# Substitutions in a minibinder against a Solanum germin-like protein

The target was a germin-like protein from Solanum, possibly a single domain of it. Its site combined largely hydrophobic and aromatic side chains on strands with neighbouring loops, and the binder was a 64-residue minibinder with three helices.

Target sequence: MLTTYRAQHSGISLVQIDYAPYGLNPPHTHPRGTEVLTVLEGTLYVGFVLSNPGPNMKNKLFTKILHPGDVFVFPIGLIHFQFNVGKTKAVAFLWT

Starting design: EATLEEREEAAREFFKALGNEKAAPEYLKALKKPKDSPEDRRKIAEAFIKAIKKSNPDFDIEFV

The predicted pose of the binder on its target:
């Protein structure tokens, strides 16, 4: 279960996301910009798929385990997910 | 803010991109189940992980 809080000023958007224990933010896309995620609390497993890398190149899944203070970048237009792997709430900020 | 329909489409494209489009229906069935308890959410997550592993066998994730 996800809960989001938004703030925006001067074209910069900041979203706080609370992830319930074992909460999955399933695969989705954001067509309008690179997103930067930082973890404040808990442990998040995140990833994206690099698709259409060129002729005859295979798609690739990139993942990482993020702890408080870690930062991860979701490239524009790529399908991505976030997953709370813990039994307690996780909290992250997302800049776009 | 993505709708359920948008999430389902993205999941199909996600698994298609991984070379495992046939895994999406099983995951999508799990995704429609209740998410009221940690146990419910863990089952959905396990279905997601299982689907990824079918085309990415080295994919390993540990619950904490």
């Amino acid at each position: 279960m996800l809960t989001t809080y938004r703030a925006q000023h001067s074209g910069i958007s900041l979203v706080q996301i609370d992830y319930a224990p074992y909460g999955l933010n399933p695969p989705h896309t954001h067509p309008r910009g690179t997103e930067v995620l930082t973890v404040l609390e808990g442990t998040l497993y995140v990833g994206f798929v690099l698709s259409n890398p060129g002729p005859n190149m295979k798609n690739k899944l990139f993942t990482k385990i993020l702890h408080p203070g870690d930062v991860f970048v979701f490239p524009i237009g790529l399908i991505h997910f976030q997953f709370n792997v813990g039994k307690t709430k996780a909290v992250a900020f997302l800049w776009t | 803010e993505a709708t359920l329909e948008e999430r389902e489409e993205a999941a199909r494209e996600f698994f298609k991109a991984l070379g495992n489009e046939k895994a999406a229906p099983e995951y999508l069935k799990a995704l429609k189940k209740p998410k009221d308890s940690p146990e419910d959410r863990r089952k959905i997550a396990e279905a997601f992980i299982k689907a990824i592993k079918k085309s990415n066998p080295d994919f390993d994730i540990e619950f904490v």

Every structure here was computed, and every binding outcome was inferred from those structures rather than measured.

In the starting model, the binder's first helix used R7 to hydrogen-bond with target N25, H28 and the backbone of P26, while binder F14 lay against target P27, V49, L61, I79 and F81. The second helix met target L24, and the third ran past target Y22, F83 and F81. The binder's C-terminal loop reached across target Y45, F83 and V85.

## Candidate 1: V64D

The V64D mutant showed enhanced predicted binding to the target. At the binder's C-terminus, valine had rested on target V85 and shared a backbone hydrogen bond with it. Aspartate gave up both interactions and only grazed target Y22 and K87. A negative charge near that lysine may have helped, but the contacts did not clearly explain the gain. V64D was carried forward.

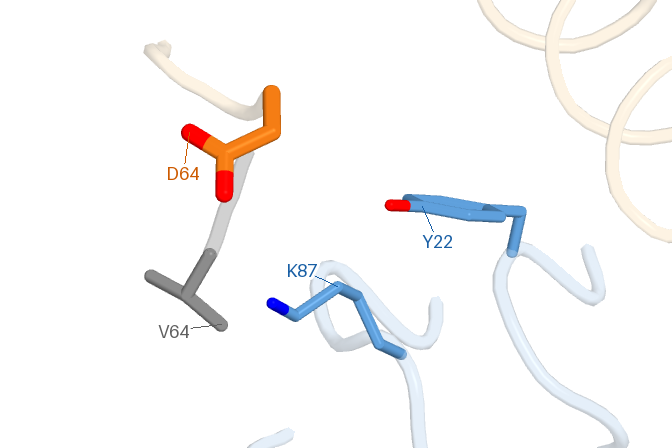
V64D near target Y22 and K87, with the old binder laid onto the new pose, the old side chain in gray, the new one in orange and target residues in blue. In every panel, a dashed line is a polar contact in that particular model; some don't hold up in repeat predictions, and the text doesn't count them.

## Candidate 2: A45G

Introducing A45G into the binder increased its predicted affinity for the target. This third-helix alanine had sat against target F83, which glycine scarcely reached. Elsewhere, binder L18 gained contact with target L61 and binder I49 with target Y45, while binder R41 lost target A20 and binder I61 lost target F83. Removing the methyl group may have let the helix settle differently against the strands. A45G joined V64D in the best design so far.

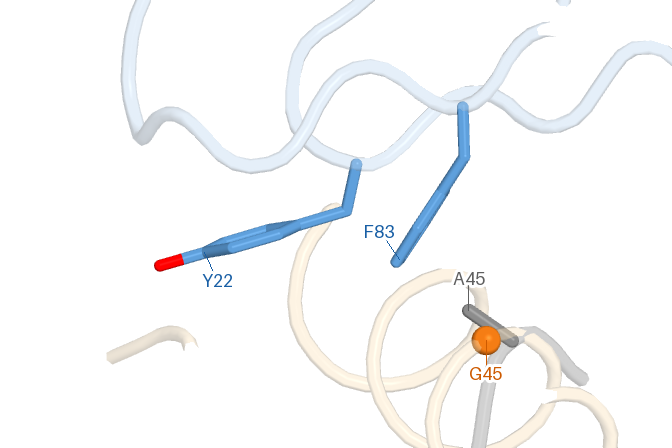
A45G with target Y22 and F83.

## Candidate 3: F14Q

Consider F14Q, which worsened modelled binding. In the first helix, phenylalanine had covered a hydrophobic patch made of target P27, V49, L61, I79 and F81. Glutamine no longer reached target L61 or F81, and it placed a polar amide among side chains that could offer it no hydrogen bonds. That mismatch probably outweighed the new contacts of binder A10 with target P27 and H28. The substitution was dropped.

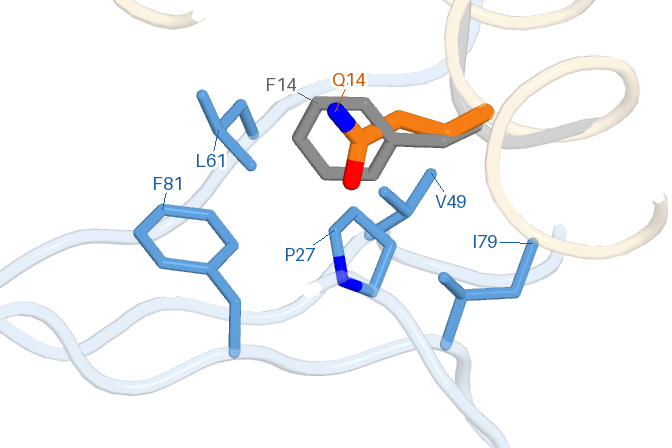
F14Q among target P27, V49, L61, I79 and F81.

## Candidate 4: L18V

When L18V was introduced into the best design so far, predicted binding held about steady. Leucine in the first helix had touched both target V49 and L61, whereas the shorter valine reached only the latter. Binder D64 also gained a salt bridge with target K87. Either the lost contact mattered little or the salt bridge offset it, and the design kept its leucine.

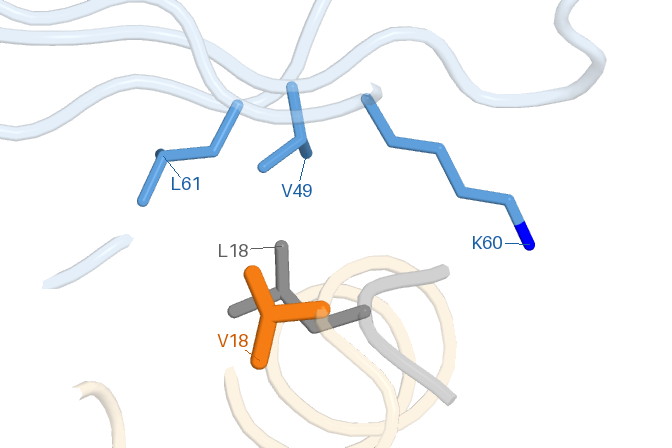
L18V beside target V49, K60 and L61.

## Candidate 5: A17P

In the A17P mutant, computed binding was essentially preserved. Alanine and proline both leaned on target V49 from the first helix. Binder R7 lost its hydrogen bond to target N25, and binder F59 lost contact with target L61, at no evident cost. Proline often disrupts helices, but it appeared to be tolerated here. It was not carried forward.

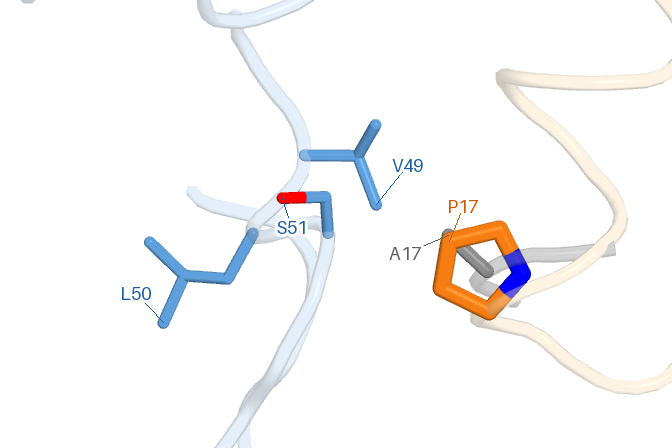
A17P near target V49, L50 and S51.

## Candidate 6: F48W

Introducing F48W decreased the binder's predicted affinity. From the third helix, phenylalanine had fitted against target L24, P27 and F81. Tryptophan exchanged the contact with target P27 for one with F83, and the adjacent binder I49 lost target Y45. The larger ring may have disturbed a close fit, and new contacts of binder D64 with target V85 and G86 did not compensate. Phenylalanine stayed.

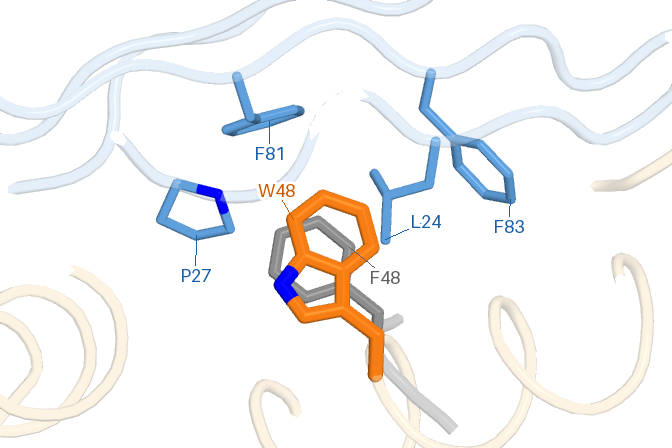
F48W with target L24, P27, F81 and F83.

## Candidate 7: I61L

Consider I61L, which improved predicted binding. In the binder's C-terminal loop, isoleucine had contacted target Y45, and leucine kept that contact while adding target I65. The two side chains have the same size but branch at different carbons, so the gain plausibly came from a shape better matched to these strand residues. I61L was carried forward with A45G/V64D.

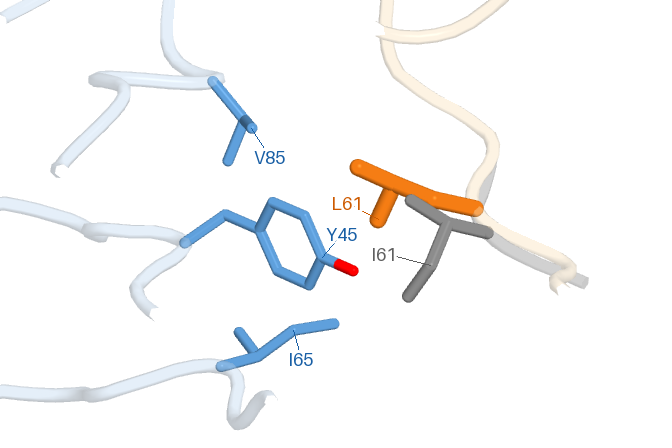
Binder I61L near target Y45, I65 and V85.

## Candidate 8: F14L

When F14L was introduced into the best design so far, modelled binding improved. Leucine retained target P27, V49, I79 and F81, though it fell short of target L61. Binder A10 gained contact with target P27 and H28, and binder P38 with target Y22, while binder A17 lost target V49. A smaller side chain that was still hydrophobic may have let the first helix sit closer without burying a polar group. F14L was kept.

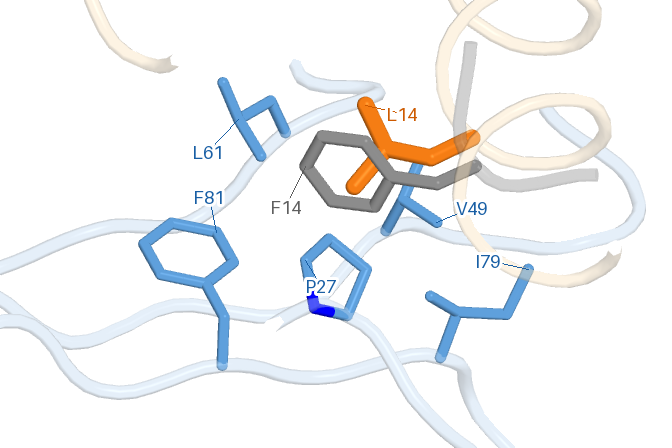
F14L among target P27, V49, L61, I79 and F81.

## Candidate 9: I44Q

The I44Q mutant showed greatly diminished predicted binding. Isoleucine in the third helix had only brushed target L24, whereas glutamine lay against it. Binder L18 and I49 lost their contacts with target L61 and Y45, respectively, and binder L61 traded target I65 for F83 and V85. A polar amide is a poor partner for leucine, and the isoleucine may also have supported the binder's own core. I44Q was discarded.

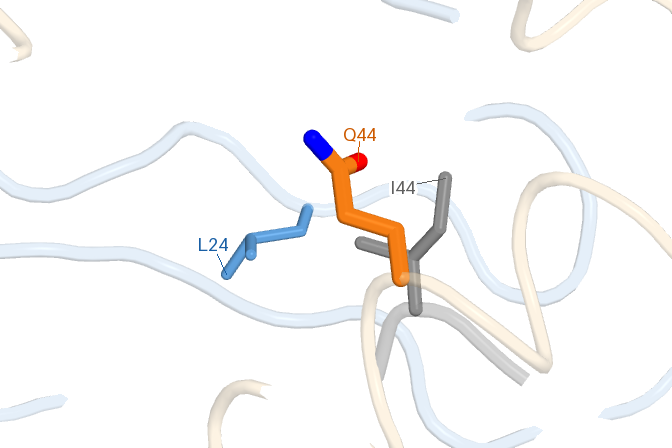
I44Q beside target L24.

## Candidate 10: E13A

Introducing E13A left the binder's computed affinity about unchanged. Both glutamate and alanine at this first-helix position made only marginal contact with target I79, and binder D64 picked up a contact with target K87. The glutamate's charge and length therefore seemed to contribute little at this edge of the interface. The substitution was not adopted.

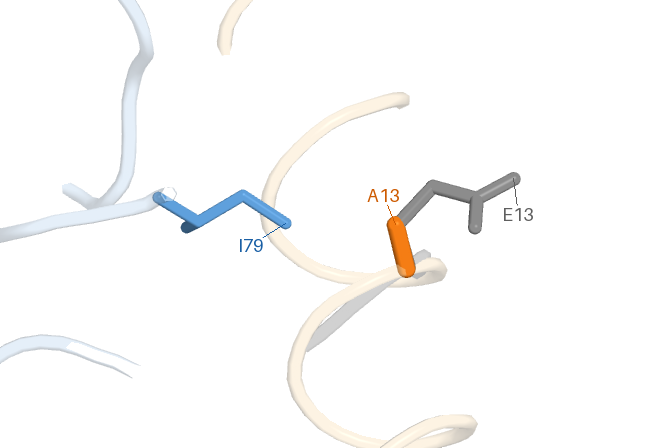
E13A near target I79.

## Candidate 11: L14Q

Consider L14Q, which sharply worsened predicted binding. Glutamine still met target P27, V49 and I79 but lost F81, and binder P38 came away from target Y22. Because glutamine and leucine are similar in size, this comparison suggested that being smaller than phenylalanine was not enough: the patch apparently needed a nonpolar partner. Leucine remained.

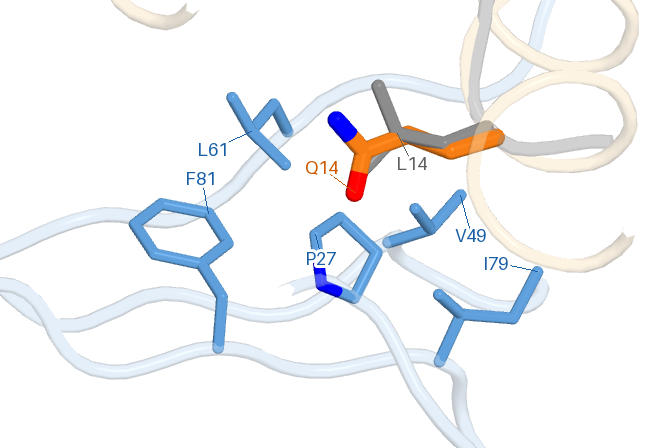
L14Q among target P27, V49, L61, I79 and F81.

## Candidate 12: E13Q

When E13Q was introduced into the best design so far, modelled binding stayed about level. Glutamine skimmed target I79 as glutamate had, and no other contacts changed. Removing the charge while keeping the shape agreed with the alanine result, pointing to a permissive position. The design retained glutamate.

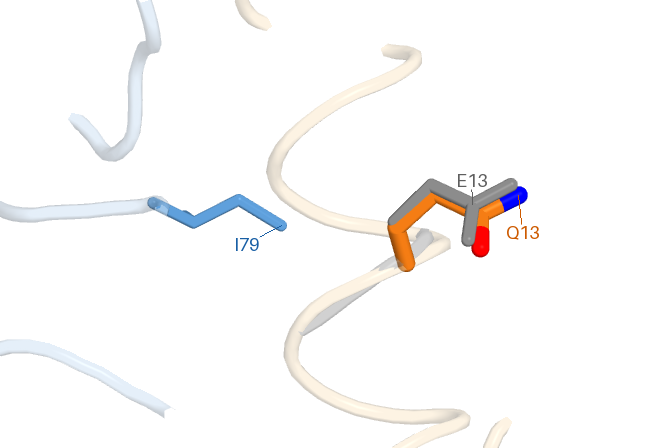
E13Q beside target I79.

## Candidate 13: P38V

For the P38V mutant, predicted binding was roughly preserved. Proline in the third helix had rested on target Y22, and valine contacted both that tyrosine and target P21. The added contact brought no clear benefit, perhaps because either small nonpolar side chain covered this loop adequately. P38V was not taken forward.

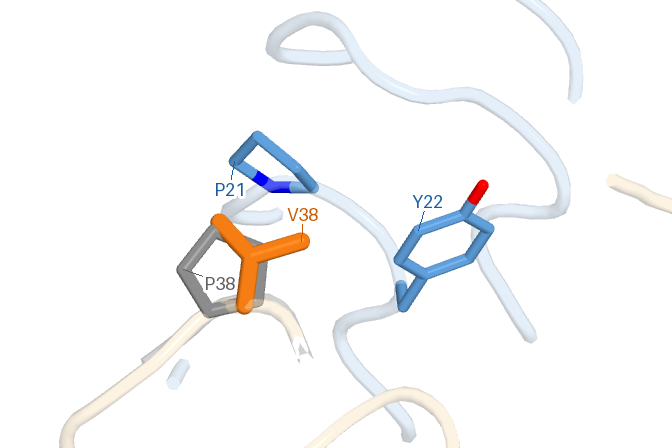
P38V with target P21 and Y22.

## Candidate 14: F63N

Introducing F63N greatly decreased the binder's predicted affinity. In the C-terminal loop, phenylalanine had spanned target Y22, F83 and V85, but asparagine made no consistent contact with the target. Binder D64 also lost its backbone hydrogen bond to target Y22. The ring probably anchored the binder's tail on this aromatic and aliphatic surface in a way that a short polar side chain could not. Phenylalanine was retained.

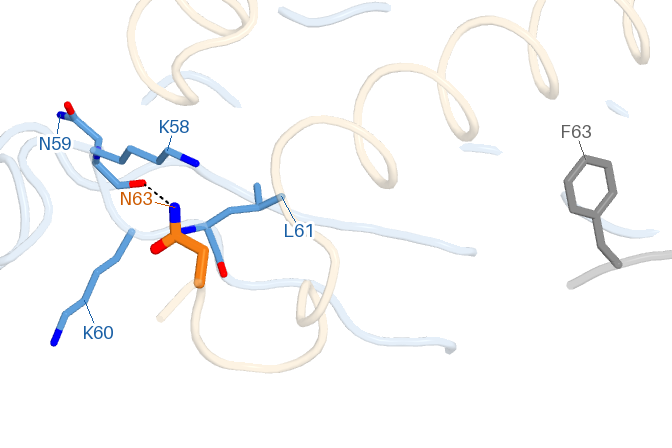
F63N with target K58, N59, K60 and L61, with the old binder laid onto the new pose.

## Candidate 15: R42Q

Consider R42Q, which weakened computed binding. Arginine and glutamine both lay against target Y22 from the third helix, but binder R41 lost contact with target A20 and binder F63 lost target V85. Arginine's long chain and flat, positively charged tip may have suited the tyrosine ring better, although the contacts at this position did not distinguish the two. The substitution was dropped.

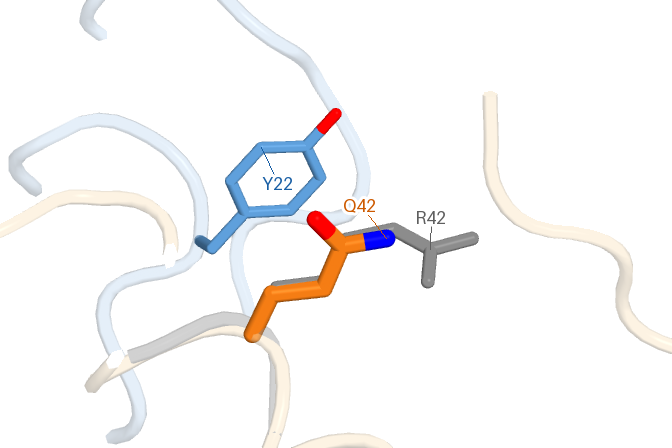
R42Q beside target Y22.

## Candidate 16: Y27E

When Y27E was introduced into the best design so far, predicted binding declined steeply. Tyrosine in the second helix had made only light contact with target L24, P26 and P27. With glutamate, the binder could not be placed reliably on the target, so its new contacts could not be interpreted. A charge beside this nonpolar loop, or lost packing within the binder, might have been responsible. Tyrosine stayed.

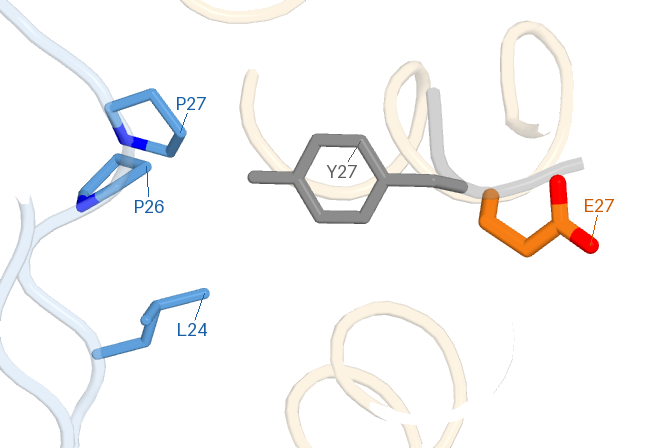
Y27E with target L24, P26 and P27.

## Candidate 17: A2L

In the A2L mutant, predicted binding was greatly diminished. Alanine in the binder's N-terminal loop had hardly reached target H28. Leucine pressed against that histidine, while binder R7 lost its packing there and binder P38 lost target Y22. The larger side chain may have competed with the arginine, though contacts were also gained elsewhere and the size of the decline was not fully explained. A2L was discarded.

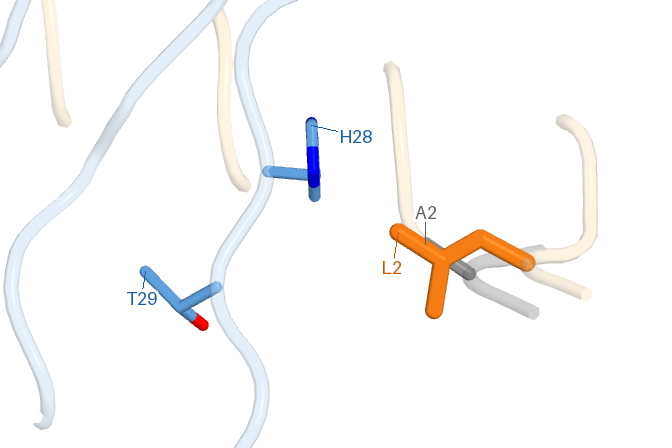
A2L near target H28 and T29.

## The resulting design

The best design overall was candidate 8, which carried F14L/A45G/I61L/V64D. Its predicted binding was far better than that of the starting design, and its interface was modelled with confidence.

Final sequence: EATLEEREEAARELFKALGNEKAAPEYLKALKKPKDSPEDRRKIGEAFIKAIKKSNPDFDLEFD

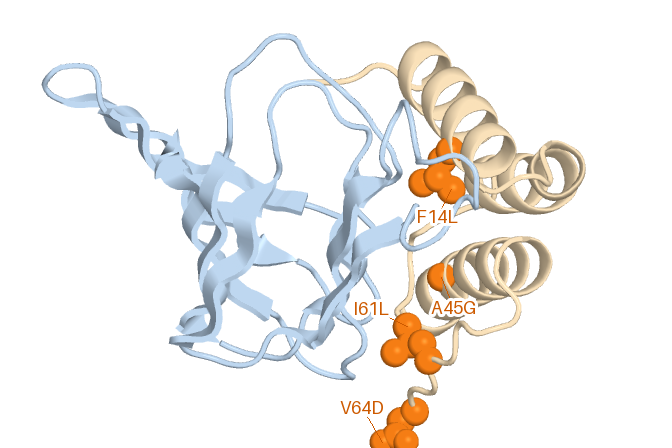
The whole final complex, with the target in pale blue, the binder in pale orange and the side chains that differ from the start as orange spheres.

## What this target wants from a binder

The predictions favored hydrophobic side chains of well-matched size and shape. At binder position 14, facing target P27, V49, I79 and F81, leucine was preferred to phenylalanine, and both to glutamine. Binder position 48 favored phenylalanine over tryptophan against target L24, P27 and F81, and position 45 favored glycine over alanine opposite target F83. In the binder's tail, the models preferred leucine at 61 against target Y45 and I65, phenylalanine at 63 against target Y22, F83 and V85, and aspartate at 64.

Binder arginines engaged the target's loops. Binder R42 was preferred to glutamine beside target Y22. Binder R7 hydrogen-bonded to target N25, H28 and the P26 backbone, and binder R41 to the target P21 backbone, although neither arginine was varied.

The predictions argued against polar replacements at binder positions 14, 44 and 63, glutamate at 27, and extra bulk at 2 or 48. Binder Y27 and I44 appeared worth keeping despite their faint target contacts, whereas positions 13, 17, 18 and 38 tolerated the substitutions tried without a predicted gain.